The starting design was a nanobody (VHH) of 126 residues directed at Hpa3 from Xanthomonas. It had no settled position on the target: the modelling could not place it reliably, so no contacts could be assigned to it.

Hpa3 sequence: MILESHNQTAATTAFFIGLSACLGLPGELAQRLGEGETILGPAGMLCRVHTQGQPGELMAFPEVILPLAARELGGEEVVMLLSLQEQLLTEYGWRLTLSDLGLLCVCPLLLVRTPEEVAAALDRGQVVARVVLDALATQVDKTQEVAS

Starting nanobody: QVQLQESGGGLVQAGGSLRLSCAASERSSILKVMGWFRQGPGKEREFAAAINLRDGSTYYADSVKGRFTISRDNDKNTVYLQMNSLKPDDTAVYYCAAGFISDVPYIPLPQFYAYWGQGTQVTVSS

The structures described here were computed, and each change in binding is a prediction rather than a measurement. In every round a script mutated the best design so far, called the parent, and the variant was compared with it. Residues are numbered sequentially along each chain, not by an antibody scheme.

## Round 1: D103Y

D103Y, in the nanobody's CDR3 loop, was predicted to be tolerated, with no clear gain or loss. It exchanged a short acidic side chain for a large aromatic one. Neither version could be placed reliably on Hpa3, leaving no contacts to compare, and the parent kept Asp103.

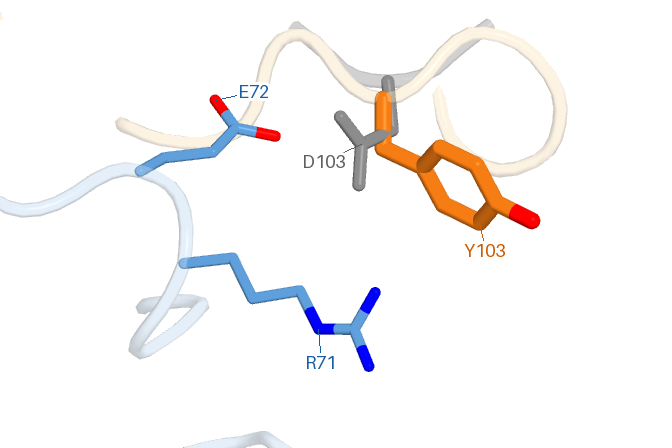
D103Y is shown with the old side chain in gray, the new one in orange, and target residues Arg71 and Glu72 in blue. Dashes in these pictures mark polar contacts in a single prediction; some don't hold up in repeat predictions, and the text doesn't count them.

## Round 2: F100V

F100V, also in CDR3, gave a predicted loss. Valine offers much less nonpolar surface than phenylalanine and branches close to the backbone, but without a dependable pose for either design the cause remained open. Phe100 stayed.

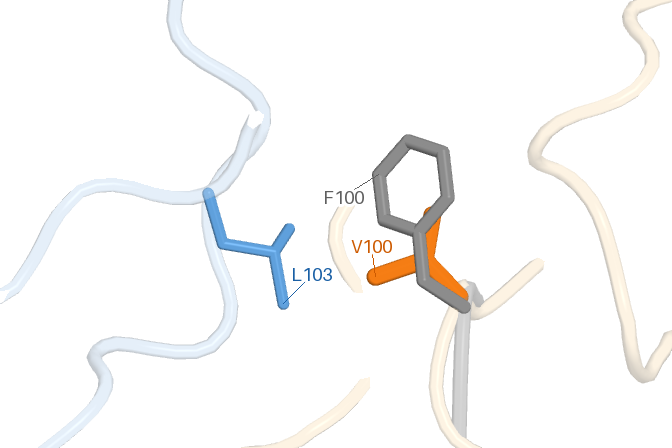
F100V is shown with target Leu103, the old binder laid onto the new pose.

## Round 3: F100Y

With F100Y, the nanobody was predicted to bind worse. Tyrosine keeps the ring and adds only a hydroxyl, so aromatic character alone was apparently not enough at this position. The placement was again too uncertain to say why, and the mutation was dropped.

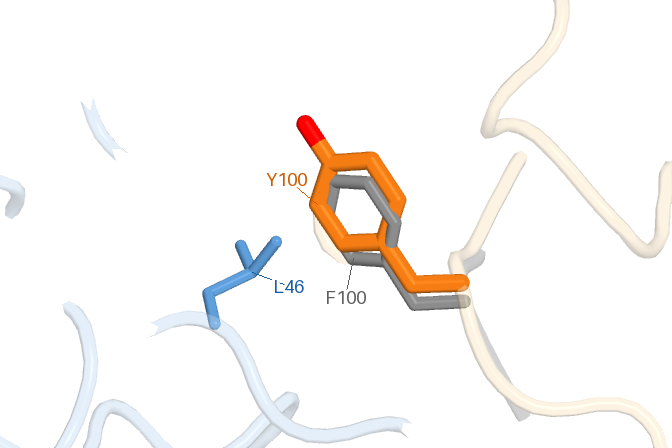
F100Y is shown with target Leu46, the old binder superimposed on the new pose.

## Round 4: F100I

F100I was predicted to be damaging. Isoleucine is strongly hydrophobic, which suggested that the shape or reach of Phe100 mattered as well as its nonpolar character. There was still no trustworthy interface against which to check this, and the starting design remained the parent.

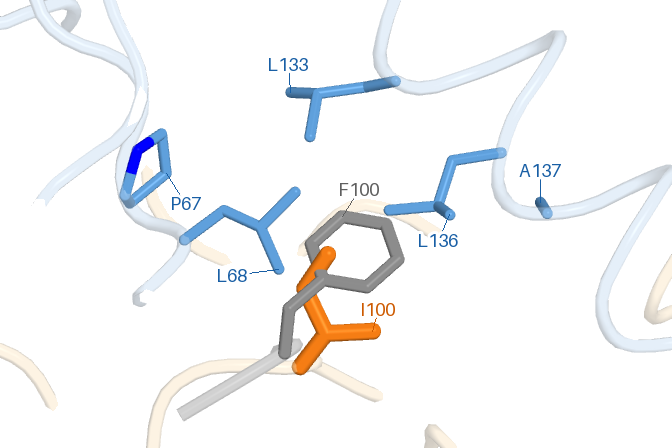
F100I is shown with target Pro67, Leu68, Leu133, Leu136 and Ala137.

## Round 5: E26Y

E26Y, in CDR1, brought a predicted gain. The nanobody now took up a defined position, in which its Tyr26 formed a hydrogen bond to the backbone of target Ala137. That residue lies in a helix that also carries Asp134 and Asp141, so removing a negative charge from the binder may have helped alongside the new bond. The variant became the parent.

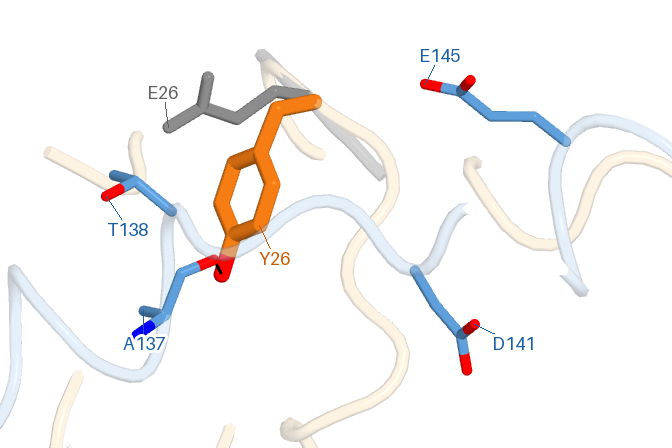
E26Y is shown with target Ala137, Thr138, Asp141 and Glu145.

## Round 6: I30V

The CDR1 mutation I30V produced a large predicted gain and was carried forward. Val30 rested against target Glu77 and Leu136, just as isoleucine had, while the binder's Phe100 gained a contact with Leu136. Trimming one carbon may have let the two loops settle more closely around that leucine, although so modest a change in contacts only partly explains the size of the effect.

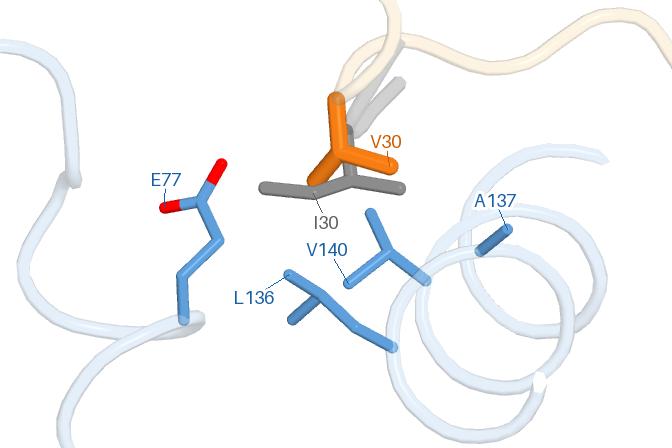
I30V is shown with target Glu77, Leu136, Ala137 and Val140.

## Round 7: S102R

S102R, in CDR3, was predicted to be damaging. Ser102 had made hydrogen bonds to target Glu72 through both its backbone and its hydroxyl. Arginine lay against Glu72 and formed a salt bridge instead, and the neighbouring binder residue Asp103 lost its own backbone bond to that glutamate. A flexible charge pair was probably a poor substitute for closely fitted hydrogen bonds. Ser102 was retained.

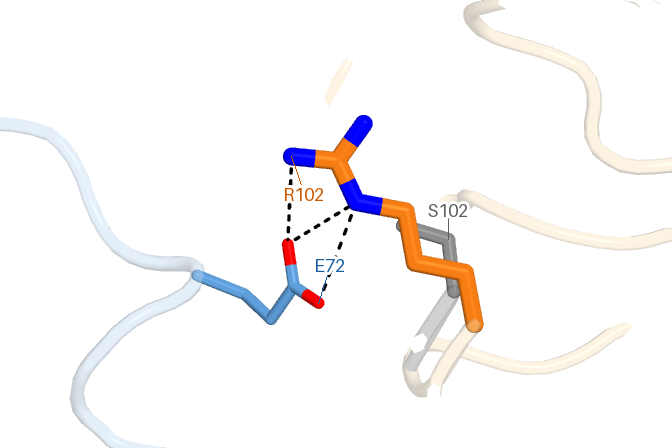
S102R is shown with target Glu72.

## Round 8: I101N

The variant carrying I101N in CDR3 was predicted to bind worse. Ile101 had nestled against Pro67, Leu68 and Ala69, a nonpolar stretch of target loop. Asparagine traded that packing for a hydrogen bond to the Ala69 backbone, and the backbone bond from binder Asp103 to target Glu72 was lost. The site appeared to need hydrophobic cover more than another polar bond, and Ile101 stayed.

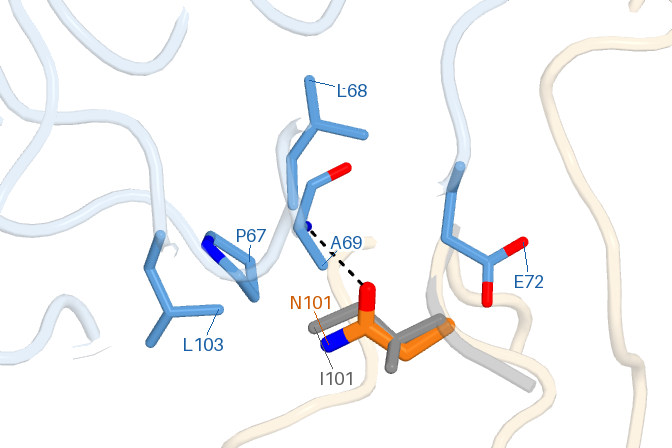
I101N is shown with target Pro67, Leu68, Ala69, Glu72 and Leu103.

## Round 9: S102V and Q111W

Together, the CDR3 mutations S102V and Q111W gave a predicted loss. Val102 kept the backbone bond to target Glu72 but had no hydroxyl to offer it. Where Gln111 had touched target Leu46, tryptophan spread over Leu46, Ile65, Leu66, Pro67 and Leu103 and hydrogen-bonded to the Gly44 backbone.

Elsewhere in the binder, Ile101 gained packing against target Glu72, Lys32 lost it, and Phe112 lost contact with target Leu46. The tryptophan's broad footprint may have been outweighed by these losses and the missing hydroxyl, but neither mutation could be blamed alone. Both were discarded.

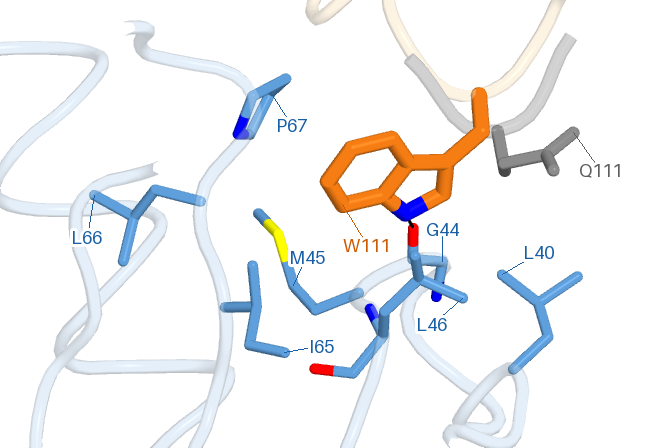
Q111W is shown with target residues including Gly44, Leu46, Ile65, Leu66 and Pro67.

## Round 10: S29G and S102A

Pairing S29G in CDR1 with S102A in CDR3 was predicted to be damaging. Ser29 had leaned on target Gln144, whereas glycine made no lasting contact. Ala102 preserved only the backbone bond to target Glu72. The result fitted a role for the Ser102 hydroxyl, though the glycine could also have contributed. The parent was unchanged.

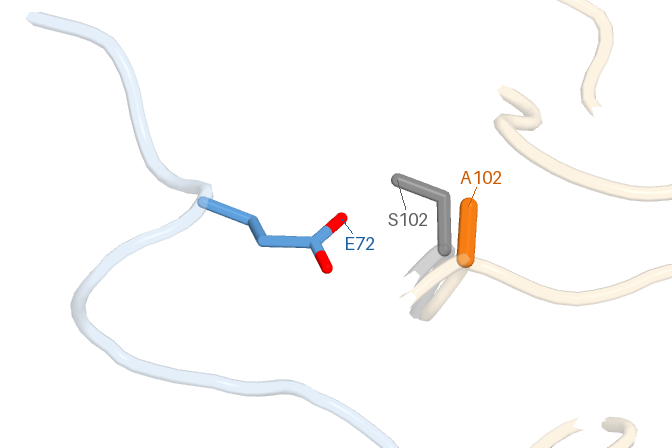
S102A is shown with target Glu72.

## Round 11: S28G

S28G, in CDR1, left predicted binding about the same. Ser28 had only grazed target Ala137, and glycine brushed just as lightly past Val140 and Asp141. In this parent there seemed to be little for the mutation to disturb, and serine was kept.

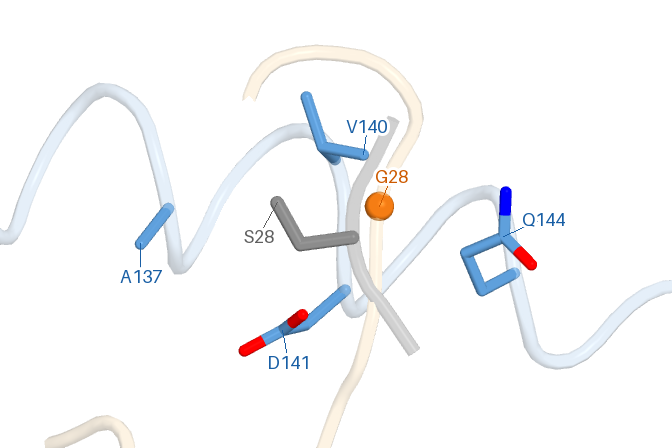
S28G is shown with target Ala137, Val140, Asp141 and Gln144.

## Round 12: R54K, Q111A and F112M

The combination of R54K in CDR2 with Q111A and F112M in CDR3 was predicted to be advantageous. Neither arginine nor lysine at position 54 engaged the target consistently. Ala111 maintained the contact with target Leu46, while Met112 kept phenylalanine's contacts with target Pro67 and Leu103 but gave up Leu46.

A smaller residue beside a more flexible one may have fitted this nonpolar patch more easily. No new contact explained the gain, however, and it could not be assigned to any one mutation. All three passed into the new parent.

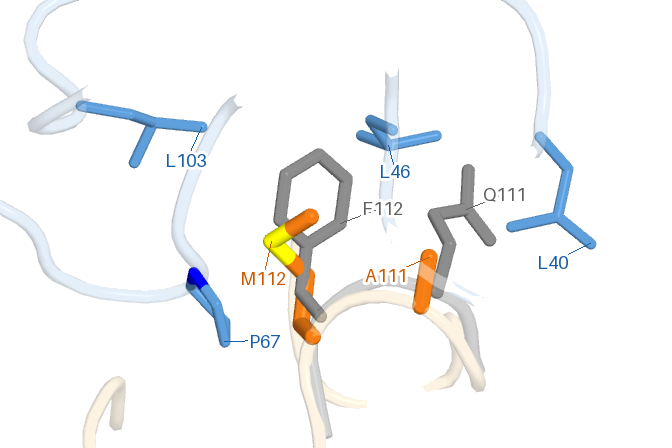
F112M and Q111A are shown with target Leu40, Leu46, Pro67 and Leu103.

## Round 13: S28I, F100V and S102R

S28I in CDR1, with F100V and S102R in CDR3, caused a large predicted loss. In the parent, Ser28 now hydrogen-bonded to the backbone of target Ala137, Phe100 sat against target Leu68, Leu133, Leu136 and Ala137, and Ser102 held target Glu72. The variant could no longer be positioned reliably and was set aside. F100V and S102R had each been unfavorable alone in earlier parents, so their costs plausibly combined, while the share of S28I was unknown.

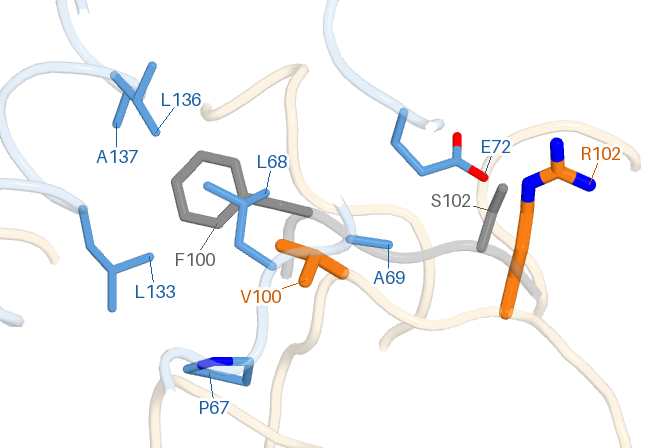
F100V and S102R are shown with target residues including Leu68, Glu72, Leu133, Leu136 and Ala137.

## Round 14: F100M

F100M was predicted to be tolerated, leaving binding about level with the parent. Methionine still met target Leu68 and Leu133, but no longer Leu136 or Ala137. Binder Tyr106 gained a contact with target Leu103, and binder Val30 lost one with target Glu77. A long, unbranched, nonpolar chain may imitate phenylalanine better than branched valine and isoleucine or the more polar tyrosine, although those were tried alone only in the starting design. Phe100 remained.

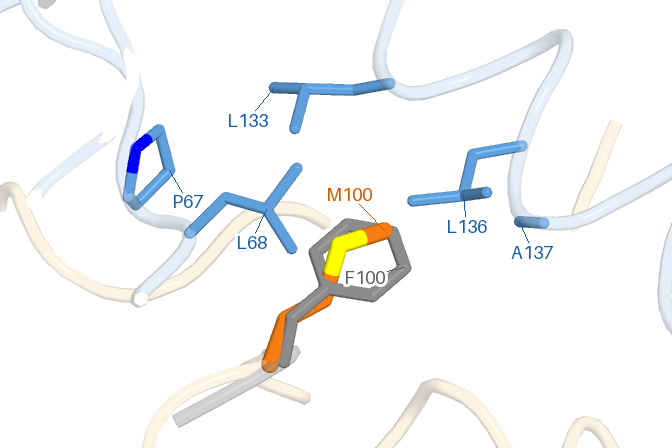
F100M is shown with target Pro67, Leu68, Leu133, Leu136 and Ala137.

## Round 15: K32H

K32H, in CDR1, resulted in a predicted loss. Lys32 had lain along target Glu72 and hydrogen-bonded to its backbone. Histidine kept the packing but bonded to the side chain instead. Being shorter and mostly uncharged at neutral pH, it may have lacked the reach or the positive charge that suited this acidic site. The parent kept lysine.

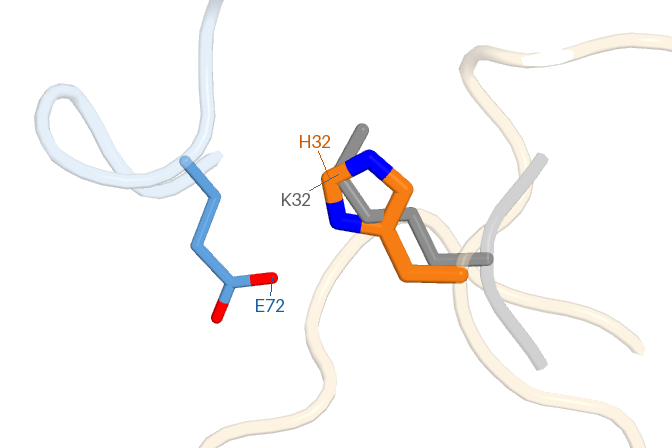
K32H is shown with target Glu72.

## Round 16: A111M

A111M, in CDR3, made no appreciable difference to predicted binding. Like alanine, methionine lay against target Leu46, and its extra length found no further partner. The position apparently had room for a longer side chain without rewarding it, and Ala111 was retained.

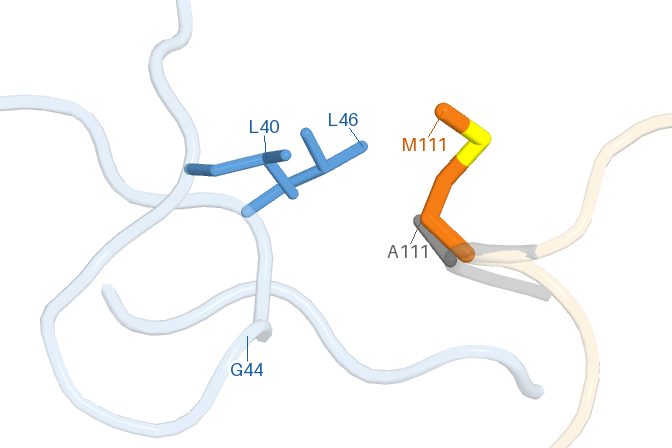
A111M is shown with target Leu40, Gly44 and Leu46.

## Round 17: D103E and P105G

With D103E and P105G in CDR3, the nanobody was predicted to bind better, and both mutations were kept. Glu103 preserved the backbone bond to target Glu72 and, like aspartate, stayed near that residue's negative charge, but the salt bridge to target Arg71 disappeared. Position 105 had no persistent contact before or after. The contacts therefore did not explain the gain. Glycine may have relaxed the loop, or glutamate may have placed its charge more comfortably, but the two were not tested separately.

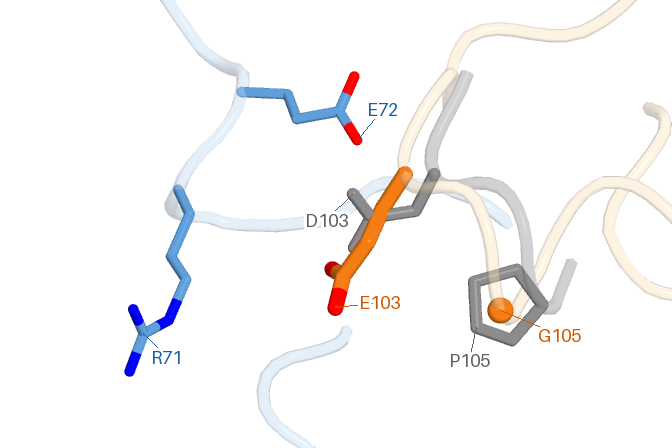
D103E and P105G are shown with target Arg71 and Glu72.

## The final design

The product of round 17 was the best design overall. It carried E26Y, I30V, R54K, D103E, P105G, Q111A and F112M, had a confidently modelled interface, and was predicted to bind far better than the start.

Final nanobody: QVQLQESGGGLVQAGGSLRLSCAASYRSSVLKVMGWFRQGPGKEREFAAAINLKDGSTYYADSVKGRFTISRDNDKNTVYLQMNSLKPDDTAVYYCAAGFISEVGYIPLPAMYAYWGQGTQVTVSS

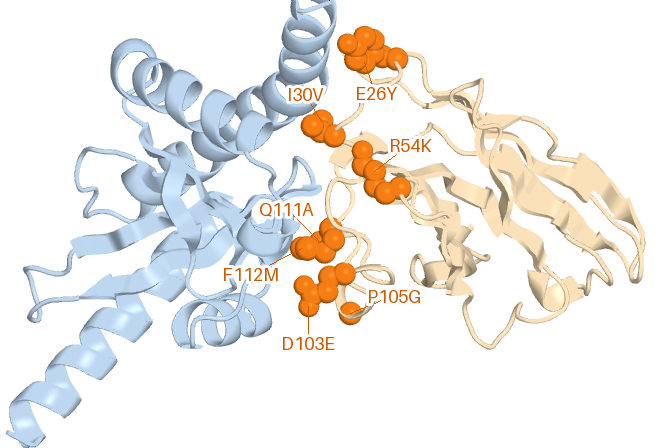
The whole final complex is shown with Hpa3 in pale blue, the nanobody in pale orange, and side chains that differ from the start as orange spheres.

## What Hpa3 wants from a binder

The predictions favored a closely fitted nonpolar centre. Binder Phe100 spanned target Leu68 and the helix bearing Leu133, Leu136 and Ala137, and methionine was its only tolerated replacement among those tried. Hydrophobic Ile101 covered the target loop from Pro67 to Ala69, and at binder position 30, beside target Leu136, valine was strongly preferred to isoleucine. Binder Ala111 and Met112 met a second nonpolar patch at target Leu46 and Leu103, where extra bulk at position 111 brought no evident benefit.

Around this centre, the predictions favored well-placed hydrogen bonds. Target Glu72 was held by the binder's small, hydroxyl-bearing Ser102, its long, cationic Lys32 and the backbone of position 103. By the acidic helix, tyrosine was preferred to glutamate at binder position 26, where it finally rested on target Thr138 and Asp141. Binder Ser28 and Ser29 bonded to target Asp141, Tyr115 to target Asp134, and the Ala114 backbone to target Arg130.

The predictions argued against valine, isoleucine or tyrosine at binder position 100, polar asparagine at 101, histidine at 32, and giving up serine at 102. A new salt bridge or a wider footprint brought no predicted advantage when it came with the loss of hydrogen bonds to target Glu72.